Interviewer: The site on this histidine kinase from Thermoproteaceae is a largely helical surface, where valines, alanines and leucines lie among charged side chains. How does a small helical binder cover the greasy parts while accommodating the charges?

The target sequence is: MKIGVIARRPPVTAPYNISIREAASIMAKKRIGLLVLVKEGRLFGVVSERDIIRAVAQGISPEEPASLIATRGVVTIEADEDVVKAAKLMREHGVRHLVVTKGGELYGVVSVRDIVNEVLQLKQAVEGGALDEIAPPAD

The starting 73-residue minibinder is: SKEEAVEWALDLLEAIKEEGYEFENKEIAFFVAIILMIGKGFEPESKEDLKEFWKENKDEIEKVYEEYKKRNQ

Folding the sequences together gives this model.
Amino acid sequence: MKIGVIARRPPVTAPYNISIREAASIMAKKRIGLLVLVKEGRLFGVVSERDIIRAVAQGISPEEPASLIATRGVVTIEADEDVVKAAKLMREHGVRHLVVTKGGELYGVVSVRDIVNEVLQLKQAVEGGALDEIAPPAD
Amino acid sequence: SKEEAVEWALDLLEAIKEEGYEFENKEIAFFVAIILMIGKGFEPESKEDLKEFWKENKDEIEKVYEEYKKRNQ
């Protein structure tokens, strides 16, 4: 399965100079764990939920720019790569999201949670029917 | 957690390979590993736990793998 199929599209973006409060508001409204920051139409960095939590724990004002807490060395994966490679990249870099690119262009975002959700949906399909799809696995 | 199962499944596939076994389709094997770890509530603490999980569940893992492969072929 190509990671581009699992990726959330279109990527949710915001200008690099929005406040931390504005970034958190976008993420809450859109129900996303990663916000892509852009500057002059180019990828500037990303802000994760963990970045927001860390900023709060450090006493950083939510009125400060999101760029202050953003990750600039963004971990990316091409849309035609497989999900196993995506999982390995997340583990190797200690991140729970990747920015997905297609031909080097921003394409989407994928998370560990997106991988889990896709696997669980496929489990229901393999176990074979409408009844199995109604009865989610125990855990 | 369910997210932790993703990392454990990577480790399981590595342990299975070290035991001399390798699935043809690594992606399907990865999904099956995640499914069974979540379903059984398996939380490994060591490589030995992963090898034991493989030994205890090999027949079920192979069965689910072949069923999944059949439906996606």
């Amino acid at each position: 399965m190509k990671i581009g199929v699992i990726a959330r599209r279109p990527p949710v973006t915001a200008p690099y100079n929005i406040s931390i409060r504005e970034a958190a508001s976008i993420m809450a409204k859109k129900r996303i764990g990663l916000l892509v920051l852009v500057k002059e139409g180019r990828l500037f960095g990303v802000v994760s939920e963990r970045d927001i939590i860390r900023a709060v724990a450090q006493g950083i004002s939510p009125e400060e720019p999101a760029s202050l807490i953003a990750t600039r060395g963004v971990v990316t994966i091409e849309a035609d790569e497989d999900v196993v490679k995506a999982a390995k990249l997340m583990r190797e870099h200690g991140v729970r999201h990747l920015v997905v690119t297609k031909g080097g262009e921003l394409y989407g975002v994928v998370s560990v949670r997106d991988i889990v959700n896709e696997v669980l949906q496929l489990k229901q399909a393999v176990e074979g029917g409408a009844l199995d799809e109604i009865a989610p696995p125990a855990d | 957690s369910k997210e932790e199962a993703v990392e454990w499944a990577l480790d399981l596939l590595e342990a299975i390979k070290e035991e001399g076994y390798e699935f043809e389709n690594k992606e399907i094997a990865f999904f099956v590993a995640i499914i069974l770890m979540i379903g059984k509530g398996f939380e490994p603490e060591s490589k030995e736990d992963l090898k034991e999980f493989w030994k205890e569940n090999k027949d079920e893992i192979e069965k689910v793998y072949e069923e999944y492969k059949k439906r996606n072929q």

Designer: All structures and binding outcomes here are computed, with no experiment behind them. At the start, the binder's first helix lies against target Ala87, Lys88, Arg91, Val112, Arg113 and Val116. Its second helix covers a stretch including target Met1, Val83, Val84 and Val119, and its third reaches target Leu122 and Val126.

Interviewer: True or false: the binder variant p.Glu27Met is predicted to outperform the starting design.

Designer: False, it is predicted to do far worse. Glu27, in the second helix, packs against target Met1 and hydrogen-bonds to its backbone. With methionine, no reliable binding arrangement emerges. Methionine is a poor substitute for a carboxylate as a hydrogen-bond partner, so losing that anchor is a plausible cause.

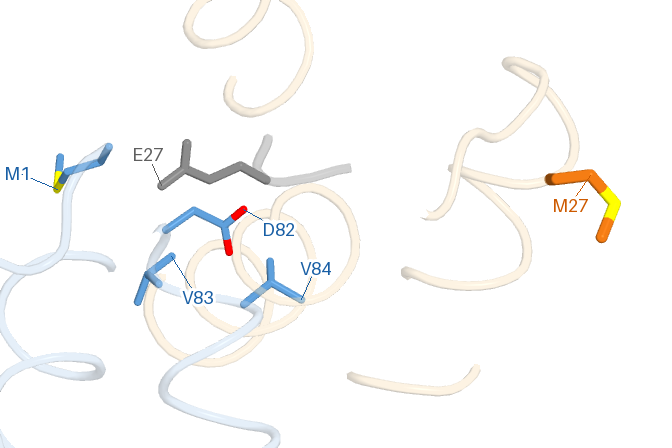
The p.Glu27Met variant is laid onto the earlier pose near target Met1, Asp82, Val83 and Val84, with the old side chain gray, the new one orange and target residues blue. These views use one predicted model apiece and draw its polar contacts as dashes; some don't hold up in repeat predictions, and the text doesn't count them.

Interviewer: Is p.Glu7Lys/p.Leu10Phe expected to keep, gain or lose binding?

Designer: It is likely to lose a great deal. In the first helix, Glu7 only grazes target Arg91, while Leu10 rests against target Ala87, Lys88 and Arg91. The variant has no convincing placement. Lysine might repel the arginine and phenylalanine might crowd the site, but this trial cannot separate them.

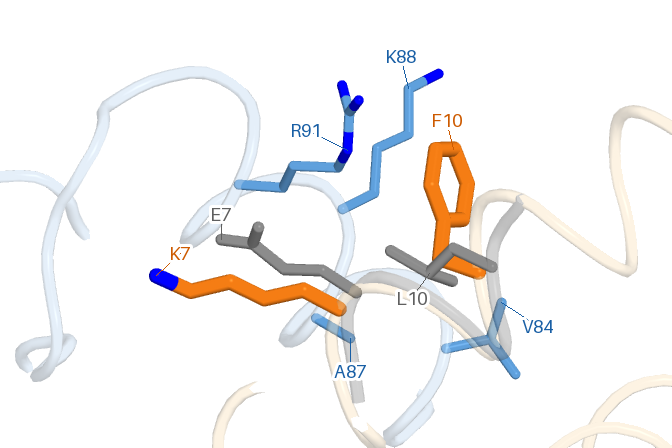
The changes p.Glu7Lys/p.Leu10Phe are shown with target Val84, Ala87, Lys88 and Arg91.

Interviewer: Does the binder bind better in the model with p.Gly39Ile?

Designer: No, far worse, and its position on the target becomes uncertain. Gly39, in the second helix, has no consistent target contact, so the contacts do not explain this. Perhaps the binder's own fold has no room for a branched side chain there.

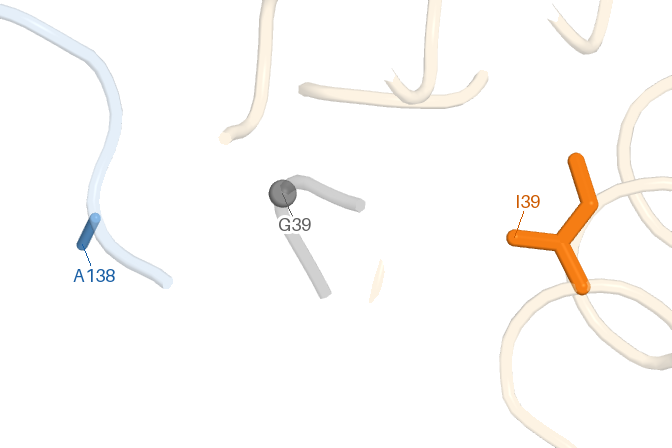
The p.Gly39Ile variant is laid onto the earlier pose, with target Ala138 drawn.

Interviewer: True or false: relative to the starting design, p.Phe31Tyr would favor predicted binding.

Designer: True, and this becomes the best design so far. Phe31, in the second helix, touches target Met1, Val83, Val119 and Leu122. Tyrosine keeps all but Met1, and the binder shifts on the target. The ring still covers the hydrophobic patch, but the added hydroxyl has no evident hydrogen-bond partner, so the gain may come from the altered seating.

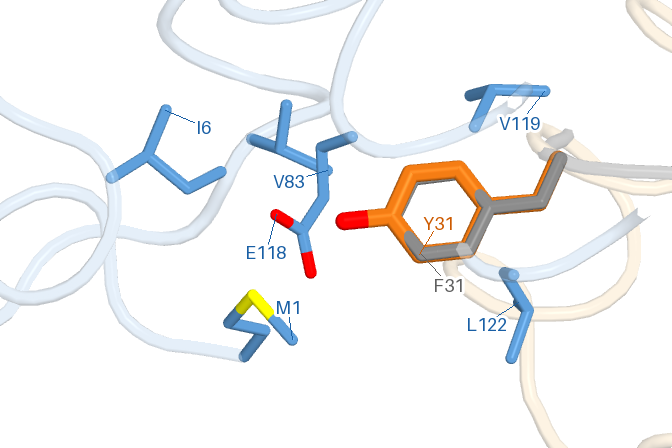
The change p.Phe31Tyr is shown with target Met1, Val83, Glu118, Val119 and Leu122.

Interviewer: True or false: p.Phe30Ile/p.Tyr31Phe is expected to outperform the best design so far.

Designer: False, it is expected to fall far behind, with no dependable bound pose. Phe30, in the second helix, had covered target Val83, Val84 and Ala87. Position 31 simply returns to the phenylalanine that the starting design accommodates, so suspicion falls on Ile30, which lacks the broad, flat face of a ring.

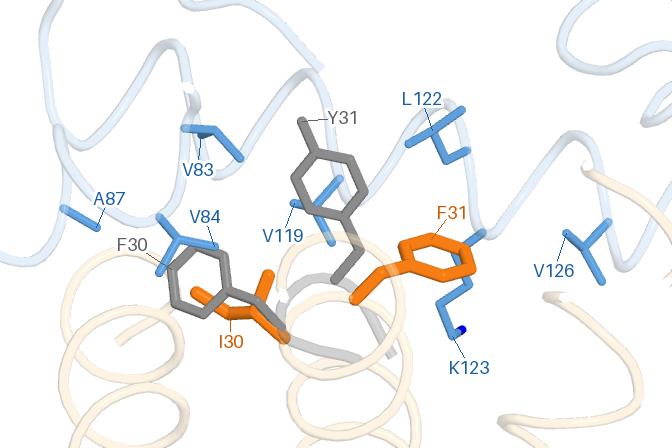
The changes p.Phe30Ile/p.Tyr31Phe are shown with target Val83, Val84, Ala87, Val119 and Leu122.

Interviewer: With Tyr31 retained, should p.Phe30Leu keep, gain or lose binding?

Designer: It is likely to lose heavily. Leucine holds on to target Val84 but gives up Val83 and Ala87. The binder moves, bringing its Leu36 against target Ile134 and its Lys63 against target Ala130 and into a salt bridge with target Glu133, yet these do not compensate. With isoleucine also faring poorly, position 30 seems to need the ring's size and shape as well as hydrophobicity.

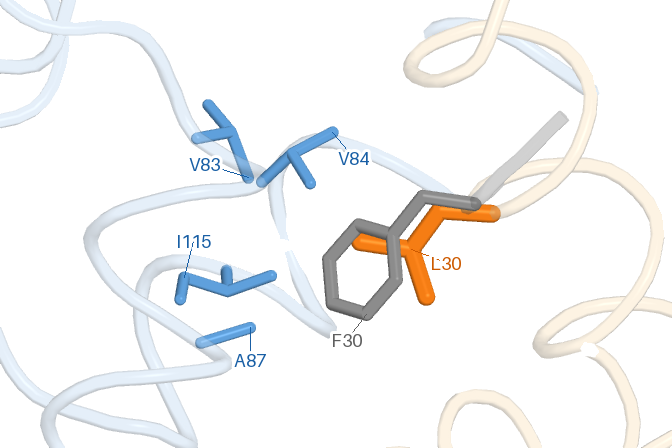
The change p.Phe30Leu is shown with target Val83, Val84, Ala87 and Ile115.

Interviewer: Is the binder predicted to bind better with p.Arg71Phe?

Designer: Yes, better, and Phe71 joins Tyr31 in the best design so far. Arg71, in the third helix, leans only on target Val126. Phenylalanine spreads across target Leu122, Ala125 and Val126, with a shift in pose. Those side chains are all nonpolar, so a ring probably suits them better than a flexible, charged arginine.

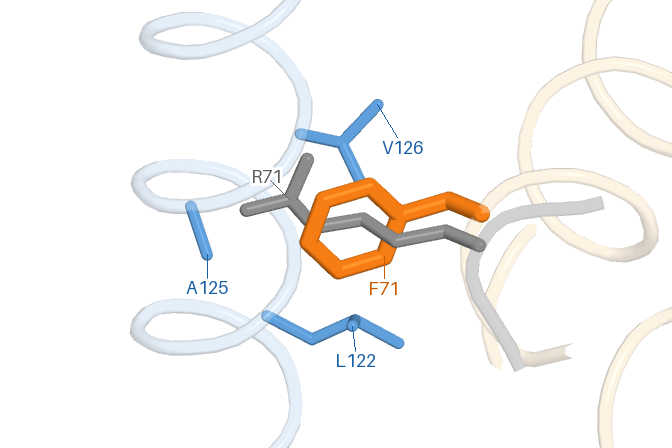
The change p.Arg71Phe is shown with target Leu122, Ala125 and Val126.

Interviewer: True or false: p.Val6Leu/p.Glu22Asp would favor binding in the model.

Designer: False, it would disfavor it. Val6, in the first helix, touches target Val112, and leucine extends this to target Ala87, Ile115 and Val116. Binder position 22, in a loop, has no lasting target contact in either form. The contacts do not account for the loss, and neither change is tested alone, but touching more of the target evidently guarantees nothing.

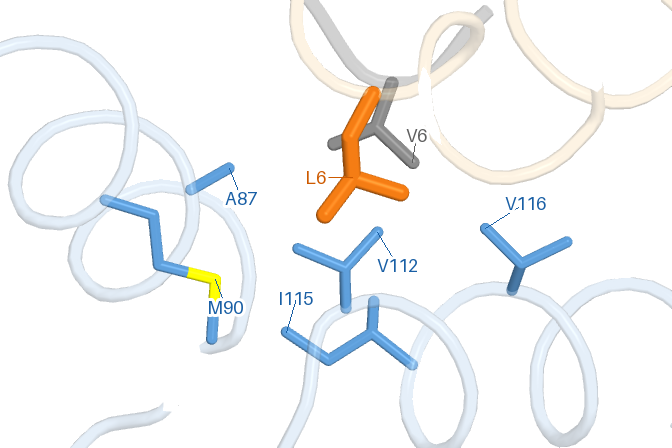
The change p.Val6Leu is shown with target Ala87, Met90, Val112, Ile115 and Val116.

Interviewer: True or false: p.Leu10Phe on its own is predicted to beat the best design so far.

Designer: False, it is predicted to do far worse. The ring keeps leucine's partners, target Ala87, Lys88 and Arg91, and adds target Val84, while binder Glu27 loses a contact with target Val83. The extra bulk may keep the helices from settling properly. This change could also explain the earlier loss when it accompanied Lys7, though that does not clear the lysine.

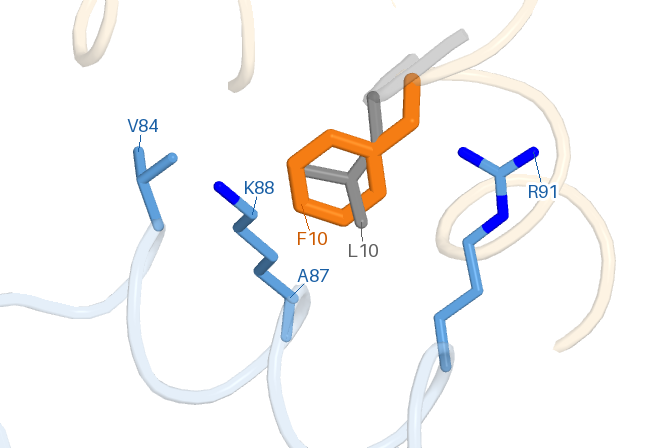
The change p.Leu10Phe is shown with target Val84, Ala87, Lys88 and Arg91.

Interviewer: What is expected of p.Glu7Ala: binding kept, gained or lost?

Designer: Likely kept, at about the same level, so the best design so far stands. In that design Glu7 lies against target Arg91 without forming a salt bridge, and alanine only brushes it. The glutamate apparently contributes little despite its complementary charge.

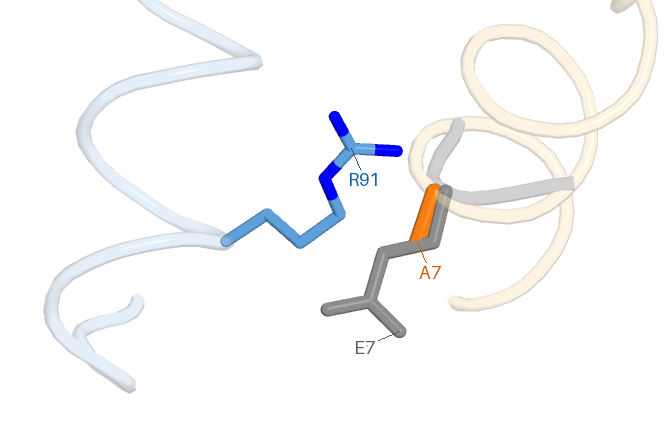
The change p.Glu7Ala is shown with target Arg91.

Interviewer: Does p.Phe71Gln make the modelled binding better?

Designer: No, worse. Glutamine retains target Val126 but lets go of Leu122 and Ala125, and binder Glu27 comes off target Val83. Like the original arginine, this polar side chain covers only part of the patch, which supports the idea that the ring helps through broad nonpolar contact.

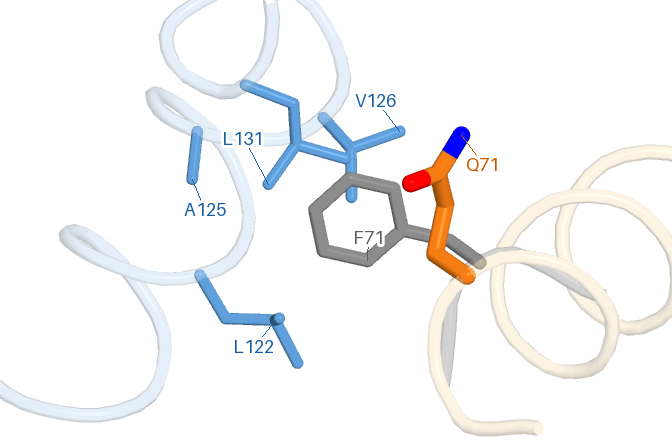
The change p.Phe71Gln is shown with target Leu122, Ala125, Val126 and Leu131.

Interviewer: True or false: relative to the best design so far, p.Glu7Tyr would favor predicted binding.

Designer: False, it would be essentially unaffected, and the change is not kept. Tyrosine sits against target Arg91 as glutamate does, and binder Val6 picks up target Ile115. With small, acidic and aromatic side chains performing alike, position 7 looks tolerant.

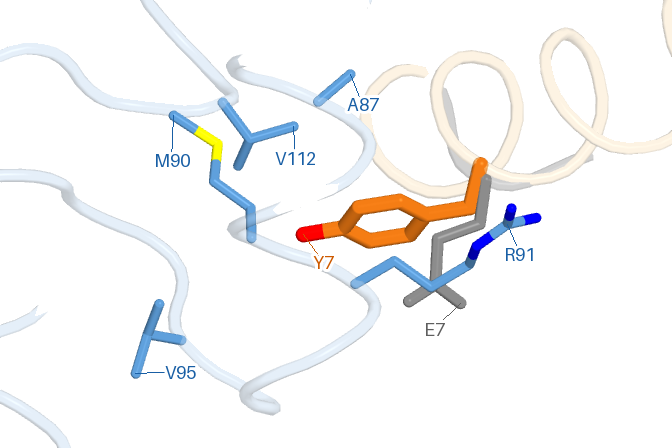
The change p.Glu7Tyr is shown with target Ala87, Met90, Arg91, Val95 and Val112.

Interviewer: True or false: p.Glu27Phe is expected to outperform the best design so far.

Designer: False, it is expected to underperform. Glu27 hydrogen-bonds to the backbone of target Met1 and packs against Met1 and Val83. Phenylalanine gives these up for target Asp82 and Val84, while binder Tyr31 gains target Glu118. As with methionine, a nonpolar replacement does worse, suggesting that the backbone hydrogen bond is worth more than added hydrophobic surface.

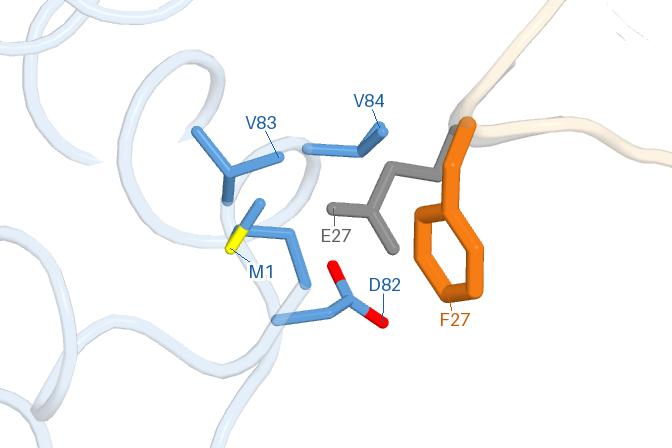
The change p.Glu27Phe is shown with target Met1, Asp82, Val83 and Val84.

Interviewer: Is p.Tyr68Trp/p.Phe71Leu likely to keep, gain or lose binding?

Designer: Likely to lose it by a wide margin. In the third helix, Trp68 meets the same target residues as Tyr68: Leu122, Lys123 and Val126. Leu71 reaches only target Val126, dropping Leu122 and Ala125. Binder Glu67 also loses target Val126, and Glu27 loses target Val83. Reduced coverage at 71 fits the earlier trials, but tryptophan's bulk may share the blame.

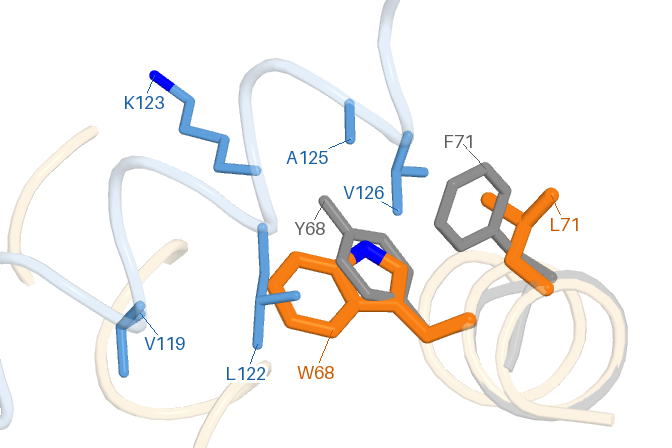
The changes p.Tyr68Trp/p.Phe71Leu are shown with target Val119, Leu122, Lys123, Ala125 and Val126.

Interviewer: Is binding predicted to be better with p.Leu10Glu?

Designer: No, far worse. Glutamate keeps target Lys88 but loses Ala87 and Arg91, and it forms no salt bridge. Binder Glu7 replaces Glu3 in pairing with target Arg96, and binder Val6 gains target Ile115 and Val116, without rescuing the design. Despite the positive charges nearby, position 10 probably faces nonpolar surface, made of the alanine and the hydrocarbon stems of lysine and arginine. Leucine seems to match it in both chemistry and size.

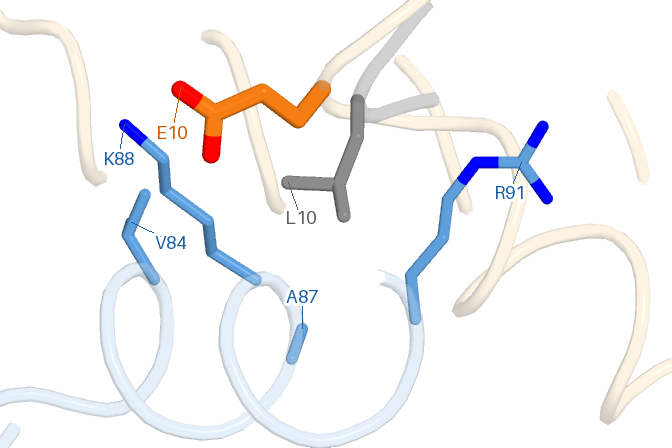
The change p.Leu10Glu is shown with target Val84, Ala87, Lys88 and Arg91.

Interviewer: True or false: p.Glu7Met/p.Glu14Asp would favor binding in the model.

Designer: True, and both changes are kept. Met7 stays against target Arg91 and also reaches target Met90. Farther along the first helix, Glu14 had no persistent target contact, whereas the shorter Asp14 forms a salt bridge with target Arg91. Binder Val6 gains target Ile115, and Glu27 loses target Val83. The new packing, the charge pair or both could explain the gain, since neither change is tested alone.

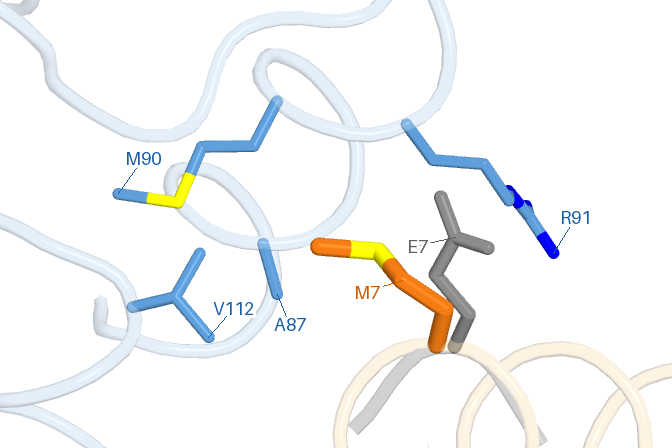
The change p.Glu7Met is shown with target Ala87, Met90, Arg91 and Val112.

Interviewer: Which design comes out best overall?

Designer: The one carrying p.Glu7Met/p.Glu14Asp/p.Phe31Tyr/p.Arg71Phe. It is predicted to bind far better than the start, and its interface is modelled with confidence.

Its sequence is: SKEEAVMWALDLLDAIKEEGYEFENKEIAFYVAIILMIGKGFEPESKEDLKEFWKENKDEIEKVYEEYKKFNQ

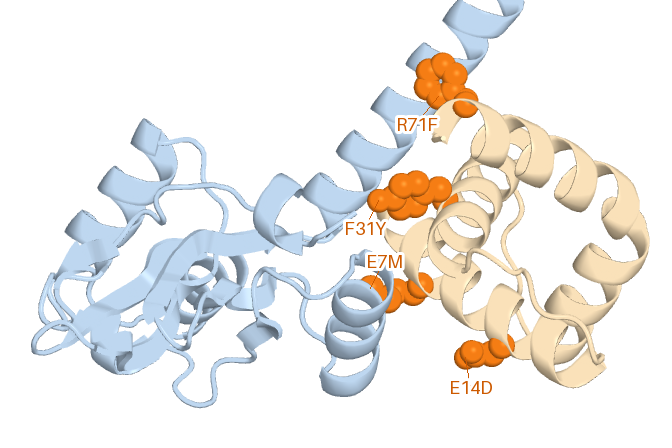
The whole final complex shows the target in pale blue, the binder in pale orange and the side chains that differ from the start as orange spheres.

Interviewer: What does this target want from a binder?

Designer: The predictions favor aromatic rings over its hydrophobic patches: binder Phe30 on target Val84 and Ala87, Tyr31 on target Val83, Val119 and Leu122, and Phe71 on target Leu122, Ala125 and Val126. Binder Ile34, Ile35 and Tyr68 extend that cover. They also favor a medium-sized aliphatic side chain, leucine, at binder position 10, and glutamate at 27 to hydrogen-bond with the backbone of target Met1.

In the best model, acids meet the target's arginines, with binder Glu3 pairing with Arg113, and Asp11 and Asp14 with Arg91. Position 7 is permissive, with methionine favored in combination with Asp14.

The predictions argue against replacing the rings at 30 or 71 with aliphatic side chains, making 71 polar, putting a ring or an acid at 10, making 27 nonpolar, or swapping Gly39 for a bulky isoleucine.